The starting design is a nanobody (VHH) modelled against a largely helical surface of a BON domain-containing protein from the Rhizobium/Agrobacterium group. Every structure here is computed rather than measured, and every effect on binding is a judgement drawn from how a predictive model rates the interface.

Target sequence: MLGFPAFTGHDEPGRQGHSDAATRASVESALHAAADIEAGEITVSISGSYVILEGFVRRRADVERAIEIAEGVVGRGYVRGRLLRR

Starting nanobody: QVQLVESGGGLVQAGGSLRLSCAASGRTSSLNAMGWFRQAQGKEREFVATILLRVGITYYTNSVKGRFTISRDDATNTVYLQMNSLKPEDTAIYYCAAAERFFGGLFDGEGGYKYWGQGTQVTVSS

Backbone model:
């Protein structure tokens, strides 16, 4: 199930397009929905205007793919990868 | 700066199929997602399906999984919703929606989508 995490603000809809929790959830959902990578050891965080991907992947190509997927959600240039192979 | 035009709606018997199309025009290179929402009479508009344009990842609401397929034609900036095994409960106005990005928004929520079509009616009779 995909959706908004249950962190309740109350009532100020639509004007809160900067929610870090919603951005992180969308990127996590995209990474986990991708059939061609295993995202279980990837940590997604938000730093200012950037999405930060940290953790581990199995293949070097998966580093590039994870960044590409996250950029597909938040836009090109807004993702920083700090992923390592293991 | 992006216009979306839906087509393909209509009346169909239960168990039948329809294919909806959404053609995007204007500054389409800024789009990262296109998808479909629907609104039945007396109900809130709800998420149906979306595709992340650059990476091809698709999402569906649970009630349409296995029956509906979203796809895209890269050459024409058109997204399709193939709707099979239609049920009376699928009756709604179907809206195409498009997003530049989901910064602060969710891809299954209306607030994540900046551009909207006018809607096309799908009616499934028993």
């Amino acid at each position: 199930m995909l959706g908004f995490p249950a962190f309740t603000g109350h009532d100020e809809p639509g004007r809160q397009g900067h929610s870090d929790a919603a951005t992180r959830a969308s990127v996590e959902s995209a990474l986990h929905a991708a059939a061609d990578i295993e995202a279980g050891e990837i940590t997604v965080s938000i730093s200012g205007s950037y999405v930060i991907l940290e953790g581990f992947v199995r293949r070097r190509a998966d580093v590039e793919r994870a960044i590409e997927i996250a950029e597909g959600v938040v836009g090109r240039g807004y993702v920083r990868g700090r992923l390592l192979r293991r | 700066q992006v216009q979306l035009v839906e087509s393909g709606g209509g009346l169909v018997q239960a168990g039948g199929s329809l294919r909806l199309s959404c053609a995007a025009s204007g500054r389409t290179s800024s789009l990262n997602a296109m998808g479909w929402f629907r609104q039945a009479q007396g109900k809130e508009r709800e998420f149906v399906a979306t595709i992340l344009l650059r990476v091809g990842i698709t999402y569906y609401t649970n009630s349409v999984k296995g029956r509906f397929t979203i796809s895209r034609d890269d050459a024409t900036n058109t997204v399709y919703l193939q709707m099979n095994s239609l049920k009376p409960e699928d009756t709604a106005i179907y809206y195409c929606a498009a997003a530049e990005r989901f910064f602060g928004g969710l891809f299954d929520g209306e607030g994540g989508y900046k551009y909207w079509g006018q809607g096309t009616q799908v009616t499934v009779s028993s």

Residues are numbered sequentially along each chain, without an antibody numbering scheme. In the nanobody's CDR3, Arg101 rests against target Val74 and hydrogen-bonds to target Tyr78. Binder Phe102 lies on target Val73 and pairs backbones with it, while binder Phe103 touches target Thr23, Ser49 and Val74. The backbones of binder Gly104 and Gly105 hydrogen-bond to target Thr23 and Ser26, respectively. Further along the loop, Leu106 meets target Ala22, Phe107 covers target Ser26 and Ser29, and Asp108 reaches target Leu2.

In CDR2, Val55 leans on target Glu68 and Ile69, Ile57 on target Ala34 and Ile69, and Tyr59 on target Ser29, Ala30 and Ala33, with hydrogen bonds to the backbone of Ser29 and Ala30. Binder Arg54 sits near another positive charge, target Arg76. From CDR1, Asn32 touches target Gly72.

What happens if the binder takes two mutations, arginine 101 to glutamate and phenylalanine 107 to tyrosine? The pair is expected to hurt binding badly. Arg101 had engaged target Val74 and Tyr78, and Phe107 target Ser26 and Ser29, but the variant cannot be placed reliably. The charge reversal, the added hydroxyl or both could be responsible.

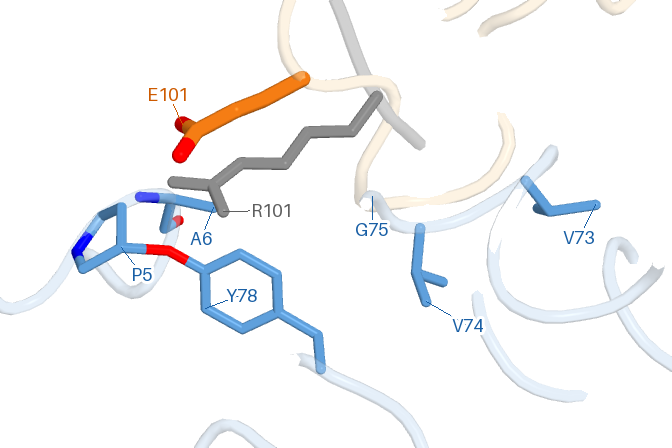
Binder arginine 101 to glutamate, with the old side chain gray, the new one orange and target residues, including Val74 and Tyr78, blue. Throughout, dashed lines are the polar contacts of just the one model drawn; the text goes by what most predictions agree on, which may be fewer bonds.

How about phenylalanine 102 to tyrosine with aspartate 108 to glycine? These too are expected to hurt greatly. The original residues touched target Val73 and Leu2, respectively, and no dependable pose emerges after the change. One mutation makes a ring more polar and the other removes a charge, and their effects cannot be separated.

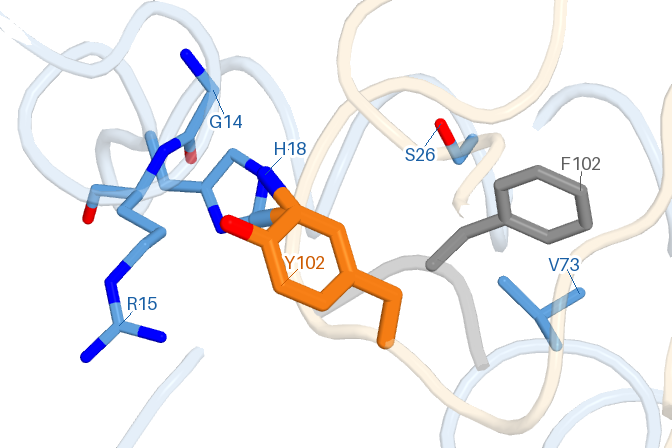
Binder phenylalanine 102 to tyrosine, with target His18, Ser26 and Val73.

What does arginine 101 to tryptophan do alone? In this sequence, it is expected to hurt severely. Arginine lay against target Val74 and bonded to Tyr78, whereas the tryptophan variant has no trustworthy placement, so the contacts leave the cause open.

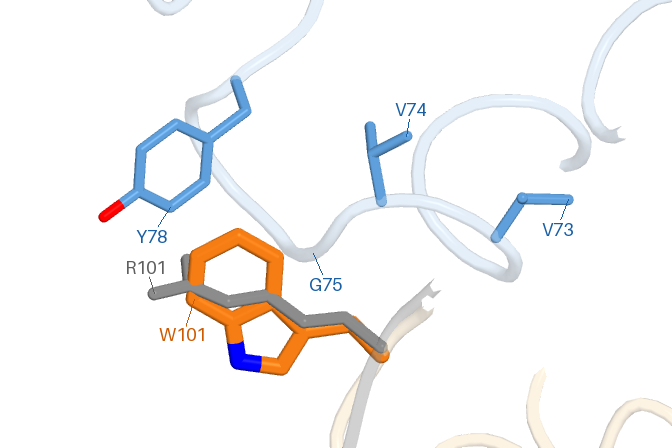
Binder arginine 101 to tryptophan, laid onto the earlier pose beside target Val74, Gly75 and Tyr78.

Suppose we change asparagine 32 to serine and glycine 105 to tyrosine: what follows? Binding is expected to stay about the same, and the starting design remains the parent sequence. Where Asn32 rested on target Gly72, the shorter serine only grazes Gly72 and Val73. Binder Tyr105 keeps glycine's backbone bond to target Ser26, which suggests that this position has room for a large side chain.

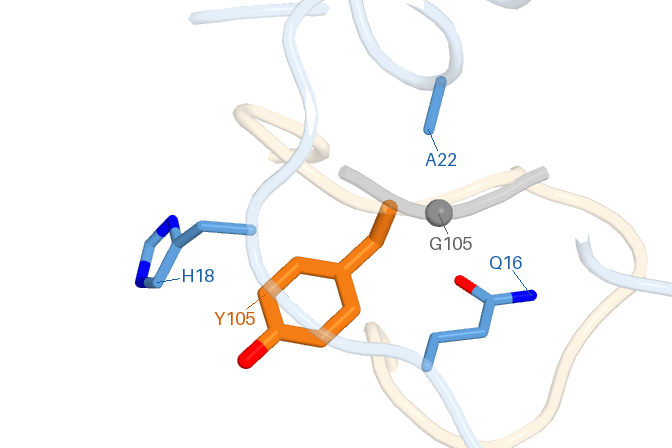
Binder glycine 105 to tyrosine, with target Gln16, His18 and Ala22.

And glycine 104 to serine together with glycine 105 to serine? This variant is expected to hurt binding sharply. The glycines had bonded through their backbones to target Thr23 and Ser26, and now the pose is uncertain. Since position 105 has accepted tyrosine, suspicion falls on 104, though the pair does not prove it.

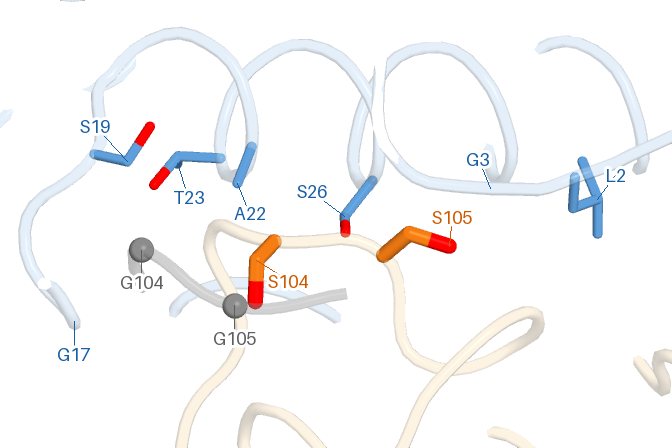
Binder glycines 104 and 105 to serine, laid onto the earlier pose near target Ala22, Thr23 and Ser26.

What would you predict for phenylalanine 107 to leucine? It is expected to help a great deal, and this variant becomes the parent sequence. Leucine keeps the contacts with target Ser26 and Ser29, adds Ala30, and forms a backbone hydrogen bond to Ser26. Elsewhere, binder Ile57 gains target Ala30 and Ala33, and binder Arg54 is no longer near target Arg76, although binder Tyr59 loses its bond to target Ala30. A smaller aliphatic side chain may let the nanobody settle more closely against this helix of serines and alanines.

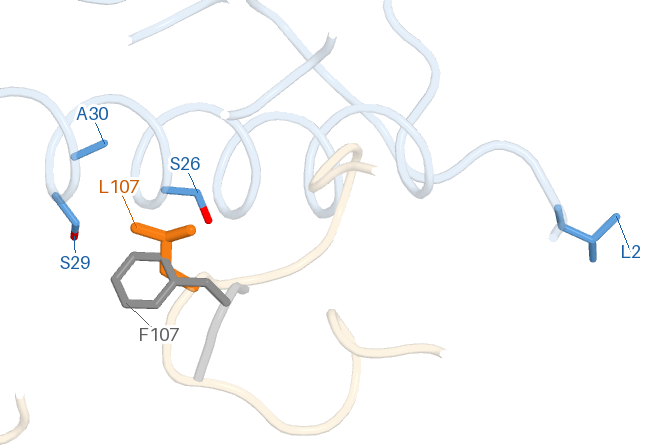
Binder phenylalanine 107 to leucine, with target Ser26, Ser29 and Ala30.

How does CDR2 respond to valine 55 to leucine plus tyrosine 59 to alanine? The combination is expected to hurt considerably. In the parent sequence, Val55 touches target Glu68 and Ile69 and bonds through its backbone to target Arg65, while Tyr59 rests on target Ser29. The variant has no convincing pose, perhaps from crowding at one site or lost surface at the other.

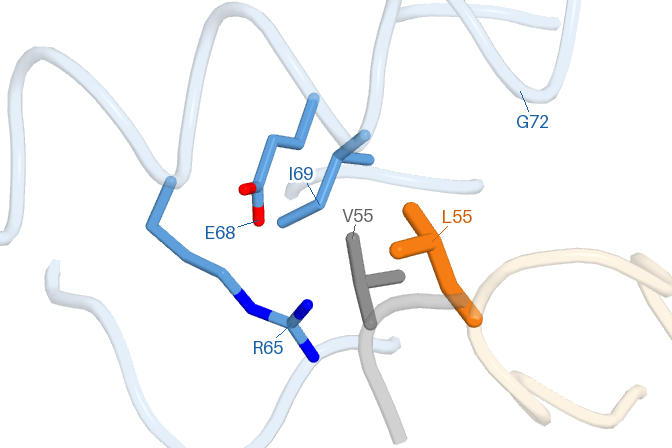
Binder valine 55 to leucine, with target Arg65, Glu68 and Ile69.

What comes of phenylalanine 103 to isoleucine with glycine 105 to tryptophan? Together they are expected to help, and both enter the parent sequence. Phe103 had been touching target Thr23, Val74 and Tyr78, of which isoleucine keeps only Val74. Trp105 preserves the backbone bond to target Ser26 and reaches target Gln16, while binder Leu107 loses its own bond to Ser26. The new contact might offset these losses, but neither mutation can claim the gain alone.

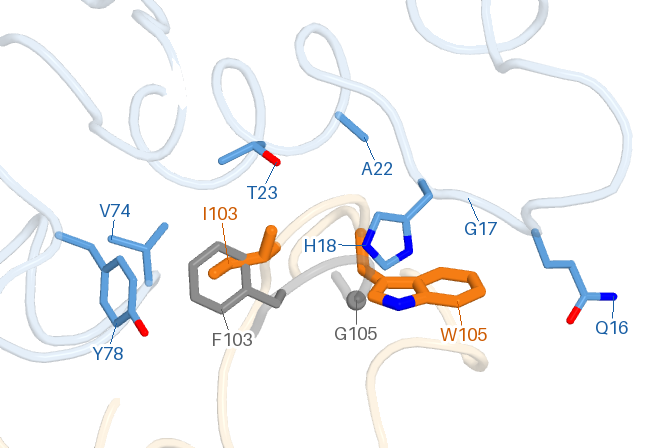
Binder phenylalanine 103 to isoleucine and glycine 105 to tryptophan, with target Gln16, Thr23, Val74 and Tyr78.

What if the only mutation is glycine 104 to isoleucine? That is expected to hurt badly. Glycine's backbone had bonded to target Thr23, and with isoleucine the complex cannot be modelled with confidence. Glycine fits tight spaces and adopts backbone angles that other residues resist, and either property may matter here.

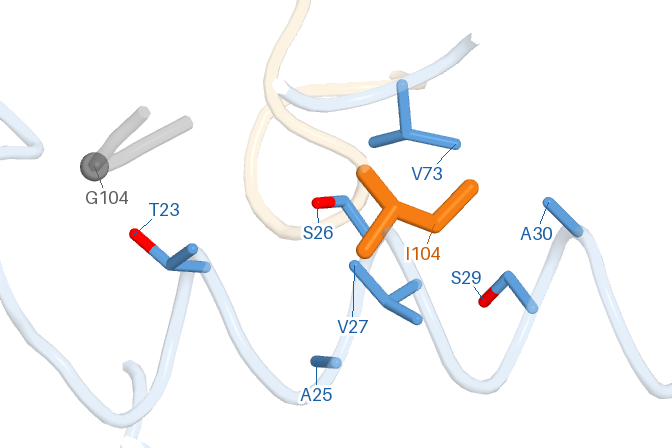
Binder glycine 104 to isoleucine, laid onto the earlier pose near target Thr23, Ser26 and Val73.

Where does phenylalanine 102 to asparagine lead? It is expected to hurt binding greatly. Asparagine retains the backbone pairing with target Val73, but loses both the packing against that valine and a backbone bond to target Ser26. The pairing apparently needs support from a nonpolar side chain.

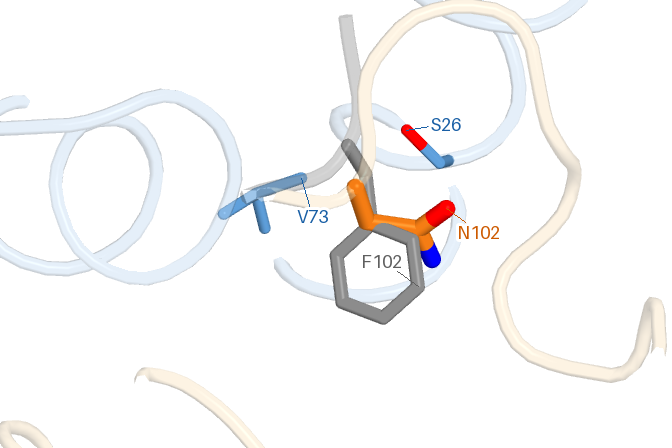
Binder phenylalanine 102 to asparagine, with target Ser26 and Val73.

Then what about a larger ring, phenylalanine 102 to tryptophan? This is also expected to hurt greatly. Tryptophan keeps both kinds of contact with target Val73 and loses the bond to target Ser26. Meanwhile, binder Arg101 gains a bond to the backbone of target Val74, and binder Leu107 regains its bond to Ser26. These contacts do not explain so large a drop, though the site may be particular about shape.

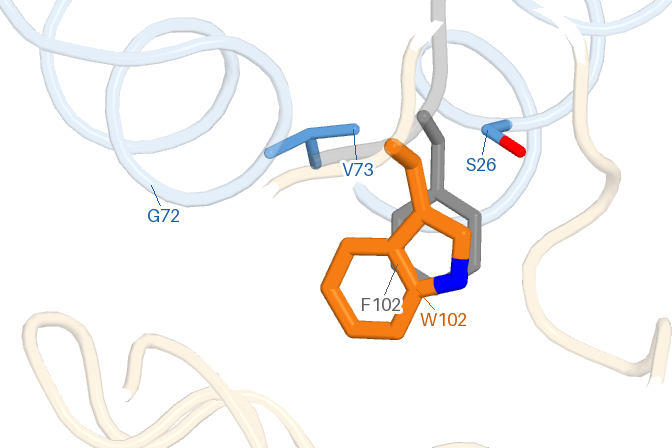
Binder phenylalanine 102 to tryptophan, with target Ser26, Gly72 and Val73.

How do arginine 101 to tryptophan and tryptophan 105 to threonine fare together? They are expected to help, and the parent sequence takes on both. Arginine by now touched only target Val74, whereas Trp101 spreads across target Gly72, Val73, Val74 and Gly75. Thr105 gives up target Gln16 but holds the backbone bond to Ser26. Binder Val55 gains target Gly72, binder Tyr59 gains target Ala33, and binder Leu107 recovers its bond to target Ser26.

A flat ring plausibly suits a stretch of glycines and valines. Yet the same mutation at 101 was expected to hurt the starting design, so its effect seems to depend on the surrounding sequence, and its share of this gain is unknown.

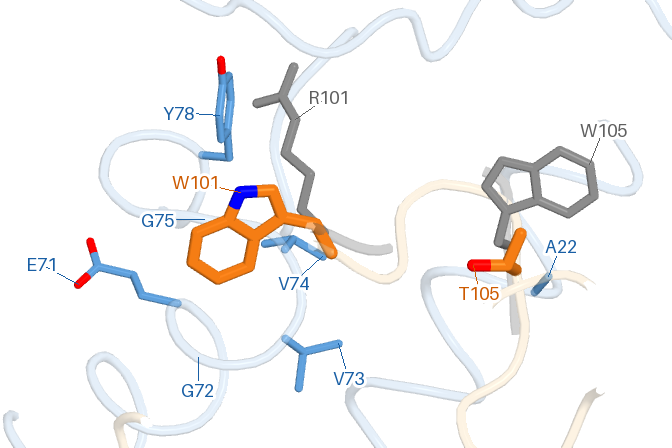
Binder arginine 101 to tryptophan and tryptophan 105 to threonine, with target Ala22 and Gly72 through Gly75.

What do you make of valine 55 to tyrosine with tyrosine 59 to threonine? The pair is expected to hurt severely. Val55 had nestled among target Glu68, Ile69 and Gly72, and Tyr59 had spanned target Ser29 and Ala33. No reliable pose remains. As in the earlier CDR2 variant, position 55 grows while 59 shrinks, and either could be at fault.

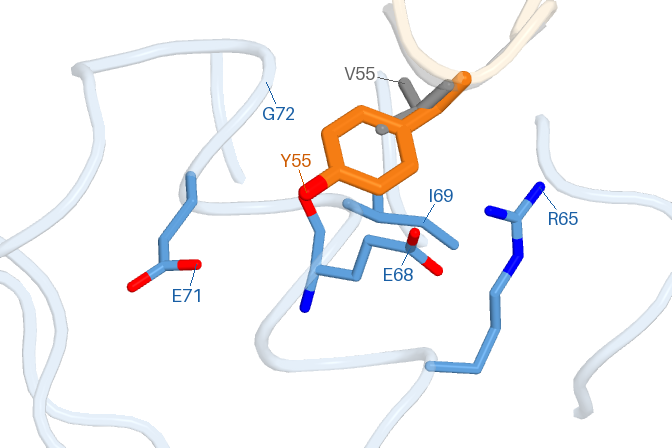
Binder valine 55 to tyrosine, laid onto the earlier pose beside target Glu68, Ile69 and Gly72.

What is the effect of phenylalanine 102 to tyrosine alongside leucine 107 to phenylalanine? They are expected to hurt a great deal. Phe102 had covered target Val73, and Leu107 target Ser26 and Ala30, but the variant's position is unresolved. Undoing the favorable leucine is one plausible cause and disturbing the sensitive position 102 is another.

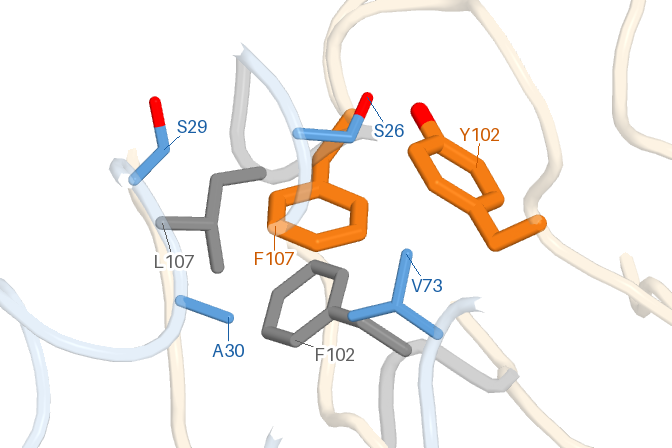
Binder phenylalanine 102 to tyrosine and leucine 107 to phenylalanine, with target Ser26, Ala30 and Val73.

And if we combine isoleucine 103 to glutamate with glycine 104 to asparagine? This is expected to hurt sharply. The parent sequence uses these positions to touch target Val74 and bond to target Thr23, and the variant finds no credible placement. A charge beside a nonpolar valine could be costly, as could any side chain at 104.

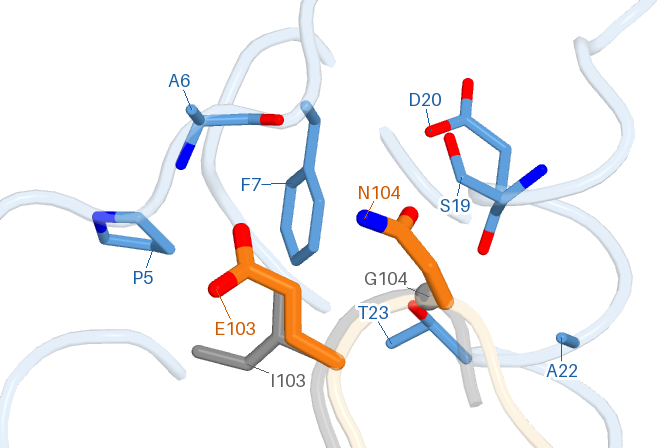
Binder isoleucine 103 to glutamate and glycine 104 to asparagine, laid onto the earlier pose near target Asp20, Ala22 and Thr23.

What happens with threonine 58 to arginine and glycine 104 to threonine? These are expected to hurt badly. Thr58 had only brushed target Ala33, while Gly104 bonded to target Thr23. The nanobody shifts, and neither new residue keeps a consistent contact. This fits a need for glycine at 104, although the arginine may contribute.

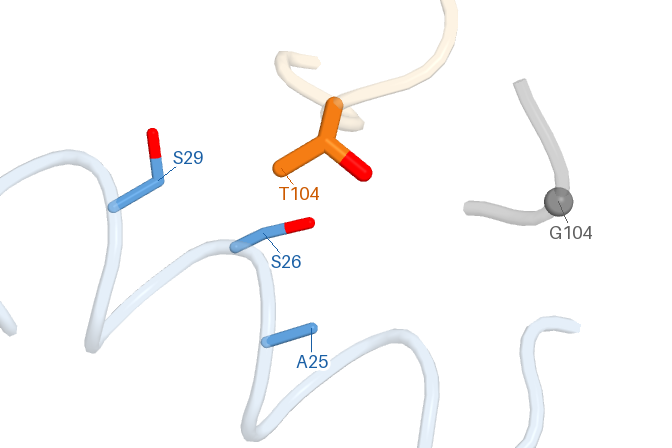
Binder glycine 104 to threonine, with the old binder laid onto the new pose near target Ala25, Ser26 and Ser29.

How would threonine 105 to serine and leucine 107 to proline turn out? The variant is expected to hurt binding greatly. Ser105 keeps the backbone bond to target Ser26. Pro107 still touches Ser26, but loses its bond there and its contact with target Ala30. Binder Tyr59 also leaves target Ala33, and binder Arg54 again approaches target Arg76. Proline has no backbone amide hydrogen to donate and constrains the loop, making it the likelier cause, though it is not tested alone.

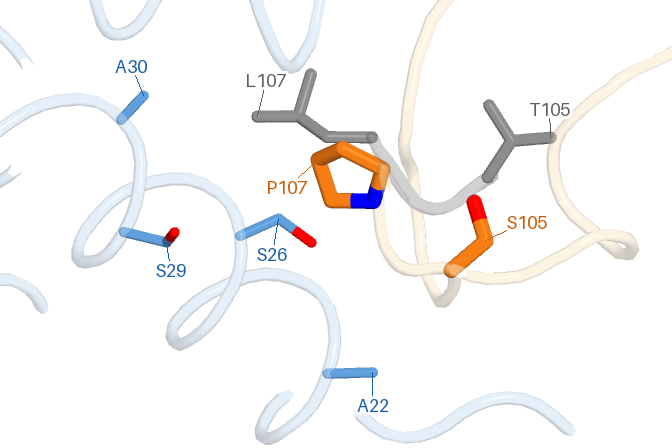
Binder threonine 105 to serine and leucine 107 to proline, with target Ser26, Ser29 and Ala30.

What does tryptophan 101 to phenylalanine do? It is expected to make little difference, and the parent sequence keeps tryptophan. The smaller ring holds target Val74 and Gly75 but releases Gly72 and Val73, and binder Val55 also loses target Gly72. Those extra contacts therefore seem dispensable in this setting.

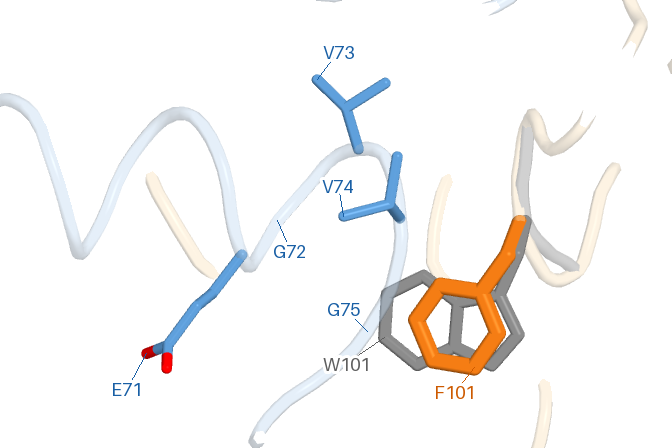
Binder tryptophan 101 to phenylalanine, with target Gly72 through Gly75.

What about valine 55 to serine on its own? It is expected to hurt severely. Valine had bonded through its backbone to target Arg65 and fitted against Glu68, Ile69 and Gly72, whereas the serine variant has no dependable pose. A small polar side chain probably cannot replace valine's compact, nonpolar fit against that helix.

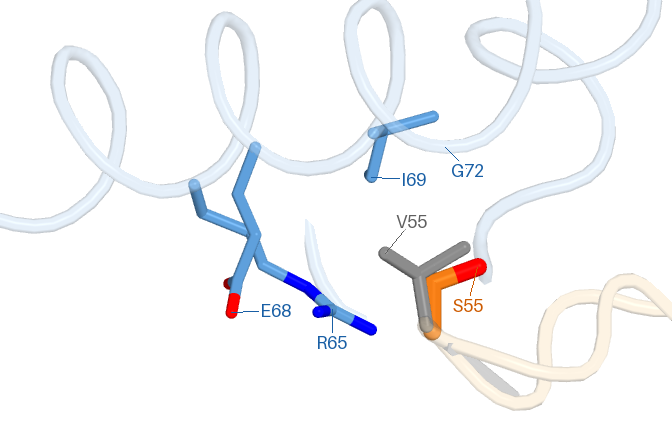
Binder valine 55 to serine, laid onto the earlier pose beside target Arg65, Glu68, Ile69 and Gly72.

The best design overall carries arginine 101 to tryptophan, phenylalanine 103 to isoleucine, glycine 105 to threonine and phenylalanine 107 to leucine. It is predicted to bind far better than the starting design, and its interface is modelled with confidence.

Final nanobody: QVQLVESGGGLVQAGGSLRLSCAASGRTSSLNAMGWFRQAQGKEREFVATILLRVGITYYTNSVKGRFTISRDDATNTVYLQMNSLKPEDTAIYYCAAAEWFIGTLLDGEGGYKYWGQGTQVTVSS

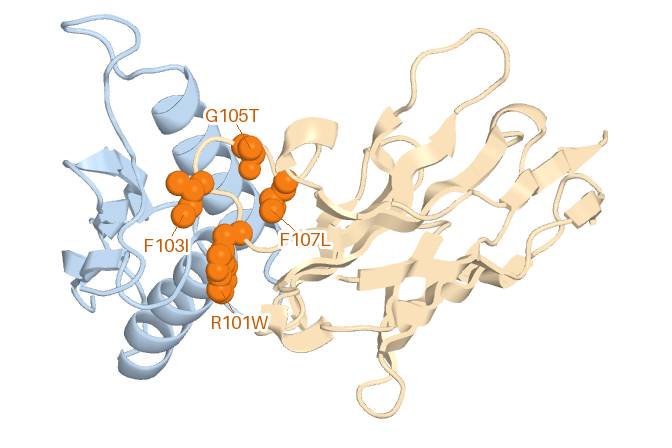
The whole final complex, with the target pale blue, the binder pale orange and the side chains that differ from the start as orange spheres.

So what does this target want from a binder? The predictions favor well-fitted nonpolar side chains around a CDR3 backbone that hydrogen-bonds to target Thr23, Ser26 and Val73. In the binder, the clearest preferences are leucine at 107 against target Ser26 and Ala30, phenylalanine at 102 against target Val73, glycine at 104 beside target Thr23, and valine at 55 against target Glu68 and Ile69.

With the rest of the final loop in place, either tryptophan or phenylalanine serves at binder position 101, joining Ile103 on target Val74. Binder position 105 keeps its backbone bond with side chains of very different sizes. Binder Ile57, Tyr59 and Leu106 extend the contact along the target helix from Ala22 to Ala33, though none is tested alone.

The predictions argue against any of the tested side chains at binder position 104, against replacing Phe102, and against serine at 55 or phenylalanine at 107. Proline at 107, glutamate at 101 or 103, and a larger residue at 55 with a smaller one at 59 also look unfavorable, although that evidence comes only from paired mutations.